# Mutating a minibinder against a YhcG N-terminal domain-containing protein

Target, YhcG N-terminal domain-containing protein (possibly a single domain of it): MKKTEKENYLMNKPMENRDIFKEISGLIEQARRKVAAAINDEMVVLYWNIGKTIKEEIMKADRAEYGRQIVQSLTAQLVPRYGRGFSVQNLWHMVKFYEVYPILSAVRREFSVQTAHLKLDAKN

Starting minibinder: ESLFRRLKEAIARGDMSAVRRLVKEARSSSPEEKILVKILILAFYPKREQYGLDMSDDEFEEILAI

Predicted starting complex, target first:
Amino acid sequence: MKKTEKENYLMNKPMENRDIFKEISGLIEQARRKVAAAINDEMVVLYWNIGKTIKEEIMKADRAEYGRQIVQSLTAQLVPRYGRGFSVQNLWHMVKFYEVYPILSAVRREFSVQTAHLKLDAKN
Amino acid sequence: ESLFRRLKEAIARGDMSAVRRLVKEARSSSPEEKILVKILILAFYPKREQYGLDMSDDEFEEILAI
């Protein structure tokens, strides 16, 4: 099928009072994004816990070099398994994240997705 | 509405234009808000294609440096 025929088909589609295709497509995309956002909210909690774990380990020692060694060792083991999201710089961001927000419930409130679910309940 | 929440919503709808604008706004935000922005971007960047975000590696690193 030529590119022009595909474009002509889409341009010649009858105008509807209610464009059901666009409406349904929007519902599908919104749902996909909400699922992805929920997964990433759990990743944020993971990052907080990683930062906490590293910080607590560093605080056991009285040496800045120990902290660098811990983070470098962790990156060397985590990146091959879980990807570049656990680079040295990113682990330090997680430590800083924990330092700034040391209470997990506050983190959950800041990062919780206010899900505007498509309401099956018309109460609204 | 907080800058962080507005950024979450822009990411969720795949609006890279809004993301860039909100990150620019974040440069003058508090250190607390900056780290939230950085962690949010860190969480979403590996899955940016699922969000329809056209964020380059260079933009990602720039955001993490604010």

Every structure and binding outcome here was predicted by computation, and none was measured.

## Design 1

R5Q+L64M improved predicted binding over the starting sequence and became the current lead. At binder position 64, in helix 4, methionine kept leucine's contact with target His93 and added a backbone hydrogen bond to it. Position 5, in helix 1, only grazed the target before and after. Elsewhere, binder Asp57 and Glu61 reached target Arg84. Neither mutation could be credited alone.

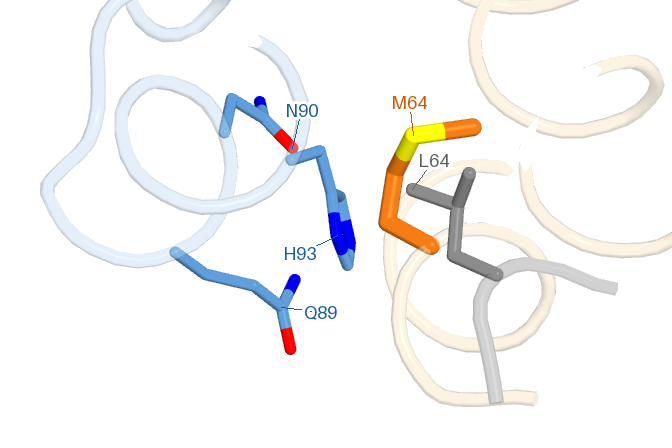
L64M beside target Gln89, Asn90 and His93, with the old side chain gray, the new one orange and target residues blue. Only one of the repeated predictions is pictured each time, with dashes for its possible hydrogen bonds; the text goes by what most predictions agree on, which may be fewer bonds.

## Design 2

F4L+I35L was superior by the score and took over as the current lead. Binder Leu4 touched target Glu110 as well as Phe111. In helix 3, Leu35 met target His93 and Val100 in addition to Lys96 and Phe97, which isoleucine had reached. Both sites stayed hydrophobic, so a better fit was a plausible explanation, though either mutation could have supplied it.

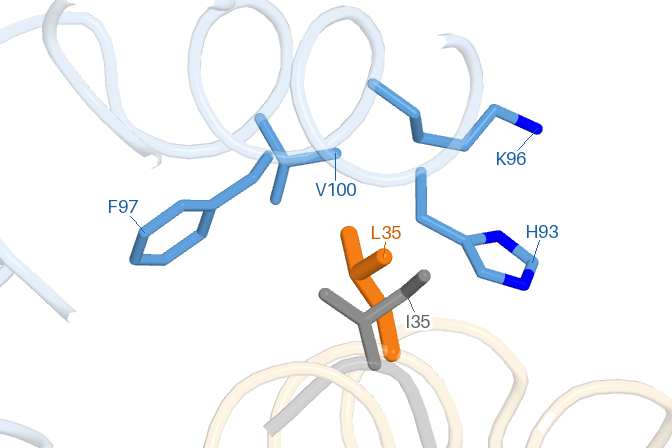
I35L with target His93, Lys96, Phe97 and Val100.

## Design 3

S17P+M64L was expected to hurt, and the current lead stayed. Binder position 17, in helix 2, had no lasting target contact as either residue, and Leu64 retained the backbone hydrogen bond to target His93. The contacts did not explain the loss.

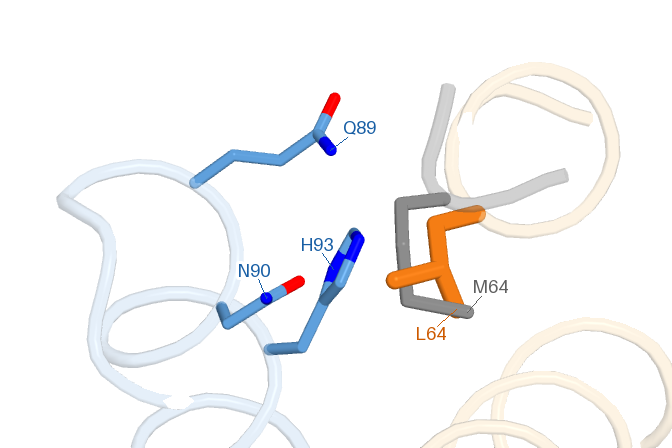
M64L near target Gln89, Asn90 and His93.

## Design 4

K8A+L42E was far less likely to bind, by the model, which could not place it reliably on the target. Binder Lys8 had hydrogen-bonded to the backbone of target Phe111, something alanine's methyl group cannot do. Binder Leu42 had rested against target Tyr47, Gly85 and Asn90, where burying a carboxylate would probably be costly. Either change could have been responsible.

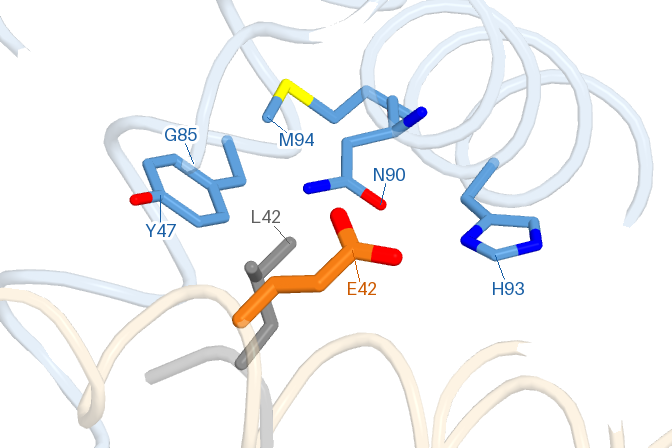
L42E among target Tyr47, Gly85, Asn90, His93 and Met94.

## Design 5

Predicted binding was reduced with L4P+L35I. Binder Pro4 lost leucine's contact with target Phe111 and only brushed Glu110; proline may also have disturbed helix 1. Ile35 kept target Lys96 and Phe97 but gave up His93 and Val100. Binder Ile39 traded target Phe111 for Tyr47 and Met94, suggesting that the hydrophobic face had shifted.

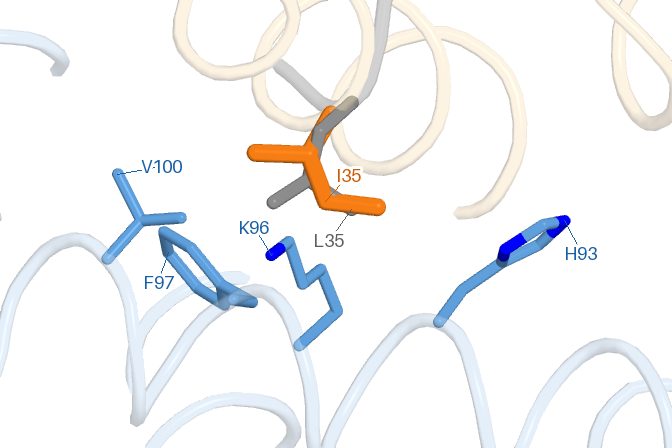
L35I beside target His93, Lys96, Phe97 and Val100.

## Design 6

L35I+L42M left predicted binding essentially unchanged, so the current lead was kept. This time binder Ile35 lost only target Val100. Met42 preserved the backbone hydrogen bond to target Tyr47 and the packing against Tyr47 and Asn90, exchanging Gly85 for His93. Both hydrophobic swaps appeared tolerable, which made proline the likelier problem in design 5.

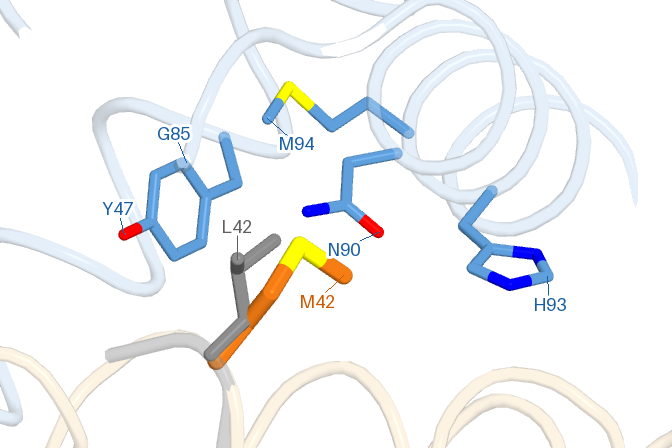
L42M with target Tyr47, Gly85, Asn90, His93 and Met94.

## Design 7

I39K+Q50R was far inferior by the score and yielded no trustworthy complex. Binder Ile39 had nestled among target Val44, His93, Phe97 and Phe111, a largely nonpolar pocket with little to offset a lysine's charge. Binder Gln50, in a loop, had only skimmed target Ala36 and Ile39. The lysine was the stronger suspect, although it was not tested alone.

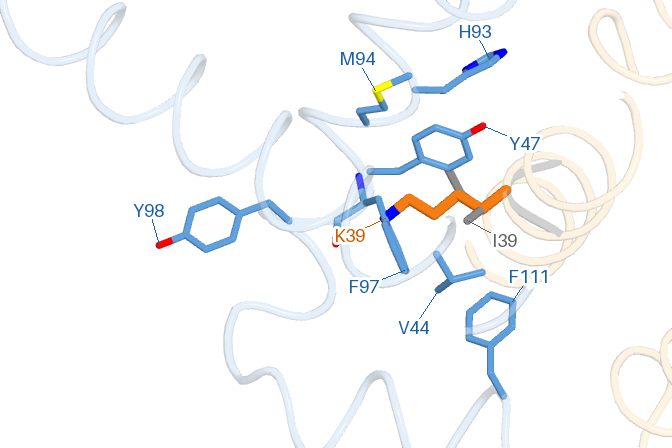
I39K laid onto the earlier design's pose, with target Val44, Tyr47, His93, Met94, Phe97, Tyr98 and Phe111.

## Design 8

E33D+K47R was expected to help and became the current lead. In the binder's loop, Arg47 lay against target Ile39, which lysine had scarcely reached, perhaps because arginine is longer and ends in a broad, flat group. Binder position 33 made no lasting contact either way. Binder Gln5 also gained a hydrogen bond to target Ser112, and Gln50 settled against target Ala36. The gain belonged to the pair.

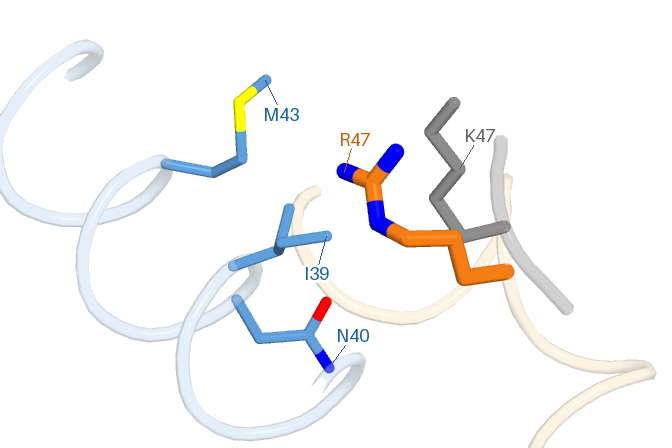
K47R next to target Ile39, Asn40 and Met43.

## Design 9

With E1S+R27K, predicted binding was about the same, and neither mutation was kept. Binder Ser1 formed a backbone hydrogen bond to target Glu110 that Glu1 had lacked, while position 27 in helix 2 stayed out of contact. A bond at an often flexible chain end may have been worth little.

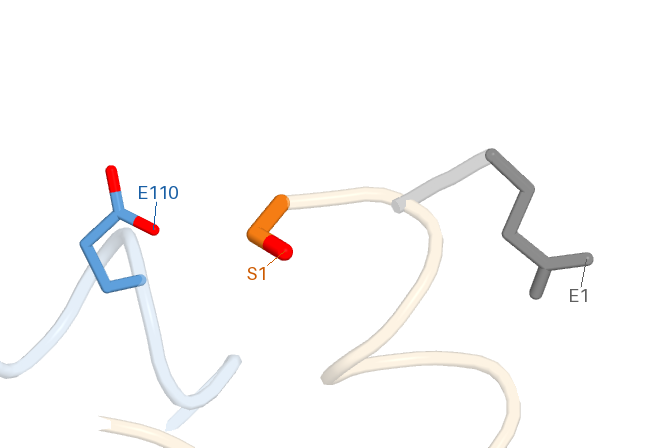
E1S near target Glu110, with the old binder laid onto the new pose.

## Design 10

L35Y+L36F sharply reduced predicted binding. Binder Tyr35 retained only target Lys96, losing His93, Phe97 and Val100. Phe36 kept leucine's contacts with target Phe97, Tyr101 and Phe111 and added Val107 and Glu110, but binder Ile39 lost Phe111 and Gln5 lost its bond to target Ser112. Two adjacent rings may have been too bulky for helix 3 to seat properly.

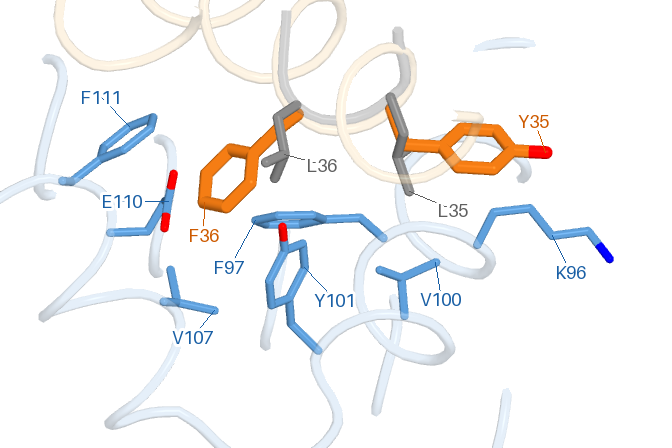
L35Y and L36F with target Lys96, Phe97, Val100, Tyr101, Val107, Glu110 and Phe111.

## Design 11

E1S+L42M was about as likely to bind as the current lead, by the model, and was not adopted. Binder Ser1 merely grazed target Glu110 this time. Met42 again held target Tyr47 and Asn90 and swapped Gly85 for His93, supporting the idea that a flexible hydrophobic chain could stand in for leucine here.

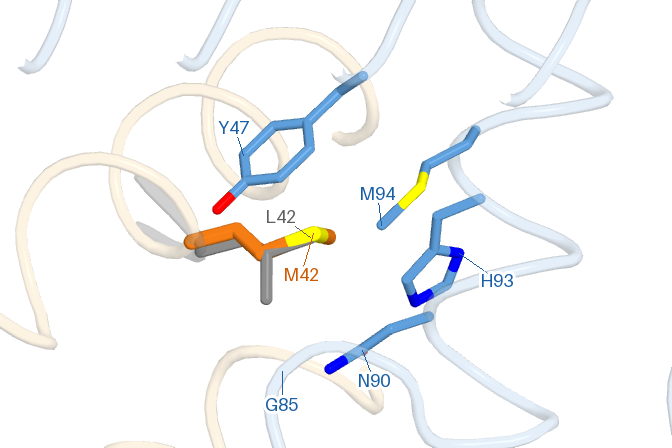
L42M beside target Tyr47, Gly85, Asn90, His93 and Met94.

## Design 12

L4F+K8R was expected to hurt badly. Binder Phe4 still touched target Glu110 and Phe111, and Arg8 reproduced lysine's salt bridge to target Asp41 and hydrogen bond to the Phe111 backbone. The losses lay elsewhere: binder Leu36 and Ile39 both left Phe111, and Gln5 no longer bonded to target Ser112. The larger helix 1 residues may have crowded Phe111 away from helix 3.

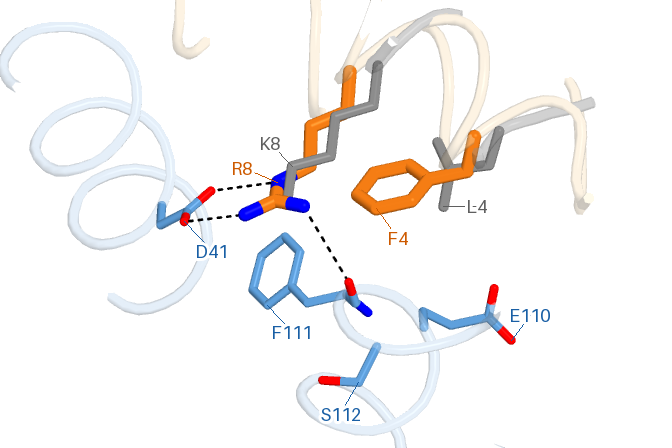
L4F and K8R with target Asp41, Glu110, Phe111 and Ser112.

## Design 13

E32R+I39V was level with the current lead by the score and did not replace it. Binder position 32 stayed peripheral to target Val100 and Tyr101 despite the charge reversal, with arginine also brushing Glu110. Val39 lost target His93 but kept Val44, Phe97 and Phe111, so the pocket appeared to accept a slightly smaller nonpolar residue.

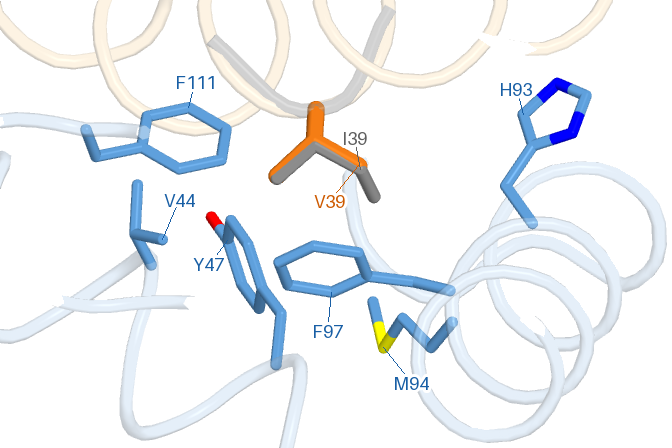
I39V among target Val44, Tyr47, His93, Met94, Phe97 and Phe111.

## Design 14

Q5E+L35I was less likely to bind, by the model. Binder Glu5 lost glutamine's hydrogen bond to target Ser112 and only skimmed Val113 and Gln114, while Ile35 again lacked target Val100. Since isoleucine had been tolerated in design 6, glutamate seemed the likelier cause: it adds a negative charge and cannot donate a hydrogen bond as an amide does.

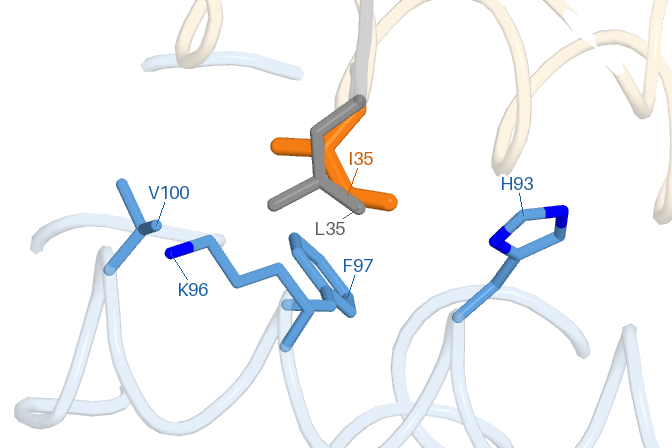
L35I against target His93, Lys96, Phe97 and Val100.

## Design 15

L4R+K8R was inferior by the score. Binder Arg4 formed a salt bridge with target Glu110 but gave up Phe111. Arg8 kept lysine's polar bonds and also leaned on target Phe111 and Val113. As in design 12, binder Ile39 lost Phe111 and Gln5 lost target Ser112. That repetition cast suspicion on the shared K8R, without isolating it.

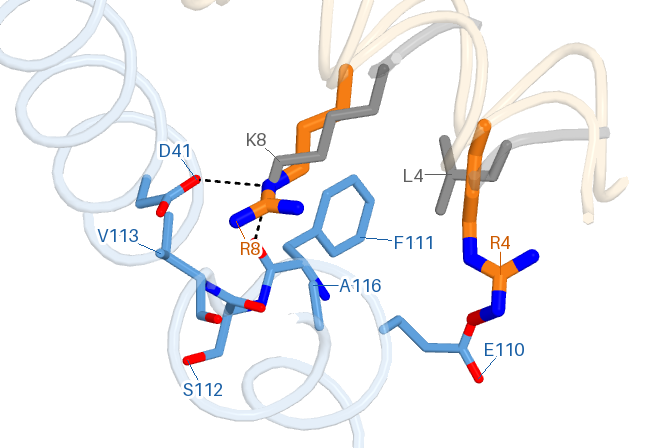
L4R and K8R with target Asp41, Glu110, Phe111, Ser112, Val113 and Ala116.

## Design 16

Predicted binding was greatly reduced by R13F+L35E. Binder Phe13, in helix 1, only brushed target Arg33, where arginine had made no lasting contact. Glu35 stayed against target Lys96 but lost His93, Phe97 and Val100. A carboxylate probably could not replace leucine on this mostly nonpolar patch, even with a lysine nearby.

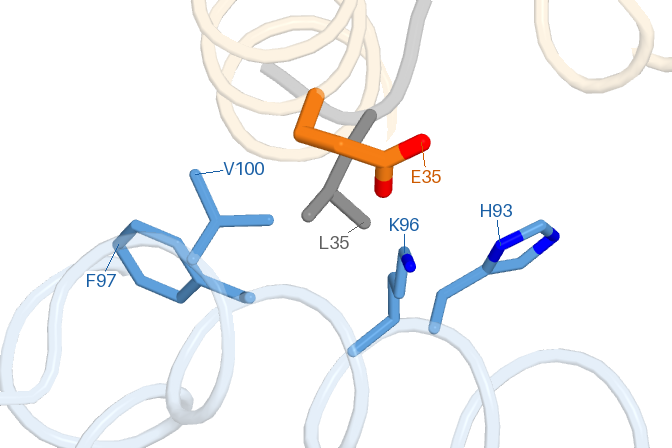
L35E with target His93, Lys96, Phe97 and Val100.

## Design 17

The model made L35F+I39V far less likely to bind and gave it no dependable placement. Binder Leu35 and Ile39 had both contacted target His93 and Phe97. Valine had been tolerated in design 13, so suspicion fell on Phe35 or on the combination. As with tyrosine, a rigid ring may have fitted poorly at position 35.

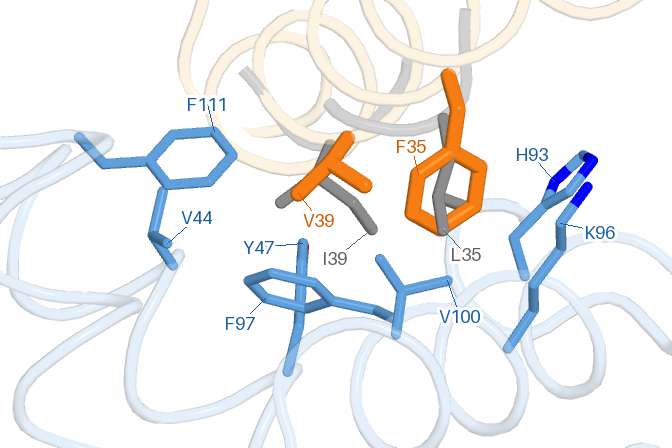
L35F and I39V with target Val44, Tyr47, His93, Lys96, Phe97, Val100 and Phe111.

## Design 18

Q5S+A43E was expected to hurt severely, and no convincing bound arrangement emerged. Binder Ala43, in helix 3, had sat against target Asn40, probably with little room for a long, charged side chain. Serine at position 5 may have been too short to keep glutamine's hydrogen bond to target Ser112. The two effects could not be separated.

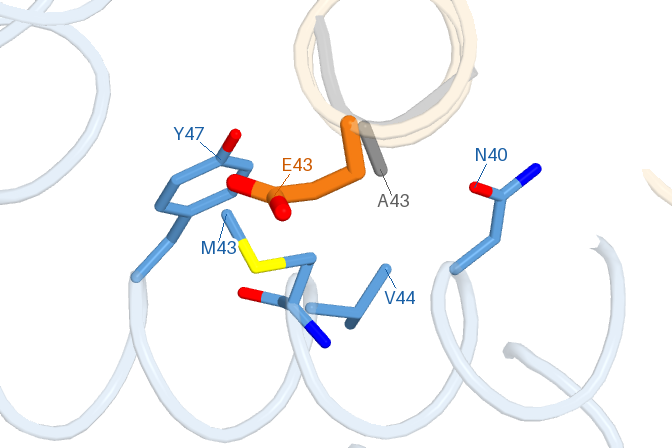
A43E laid onto the earlier design's pose, with target Asn40, Met43, Val44 and Tyr47.

## What the predictions favored

Design 8 was the best overall, carrying F4L+R5Q+E33D+I35L+K47R+L64M. Its predicted binding was much improved over the start, and its interface was modelled with confidence.

Final sequence: ESLLQRLKEAIARGDMSAVRRLVKEARSSSPEDKLLVKILILAFYPRREQYGLDMSDDEFEEIMAI

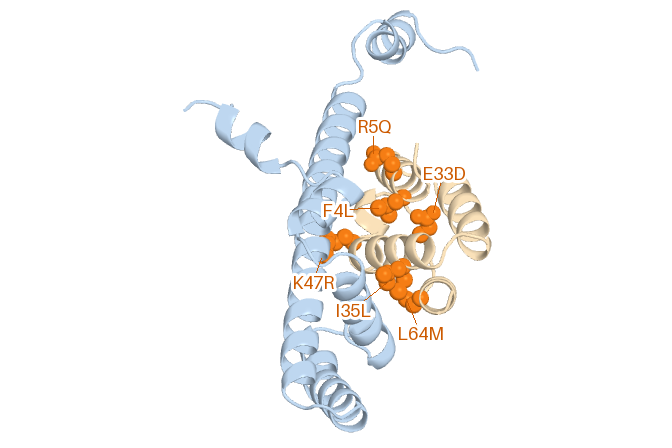
The final complex, with the target pale blue, the binder pale orange and side chains that differ from the start as orange spheres.

The predictions favored aliphatic side chains along binder helix 3. Leu35 covered target His93, Lys96, Phe97 and Val100, Ile39 filled the pocket beside Val44, and Leu42 met Tyr47. Isoleucine, valine and methionine, respectively, appeared tolerable at those positions. Target Phe111 was a hub for binder Leu4, Leu36, Ile39 and Leu40.

Around that core, the favored design paired binder Lys8 with target Asp41 and the Phe111 backbone, Gln5 with Ser112, and Asp57 with Arg84. Binder Arg47 lay against target Ile39, Tyr51 hydrogen-bonded to target Asn40 and the backbone of Ala36 and Ala37, and the Met64 backbone bonded to target His93.

Although mutations were always paired, the predictions argued against charge at binder positions 35, 39, 42 and 43, aromatic rings at 35, proline at 4, and replacing Lys8 or Gln5. Above all, they favored keeping the nonpolar packing around target Phe97 and Phe111 over adding contacts at its edge.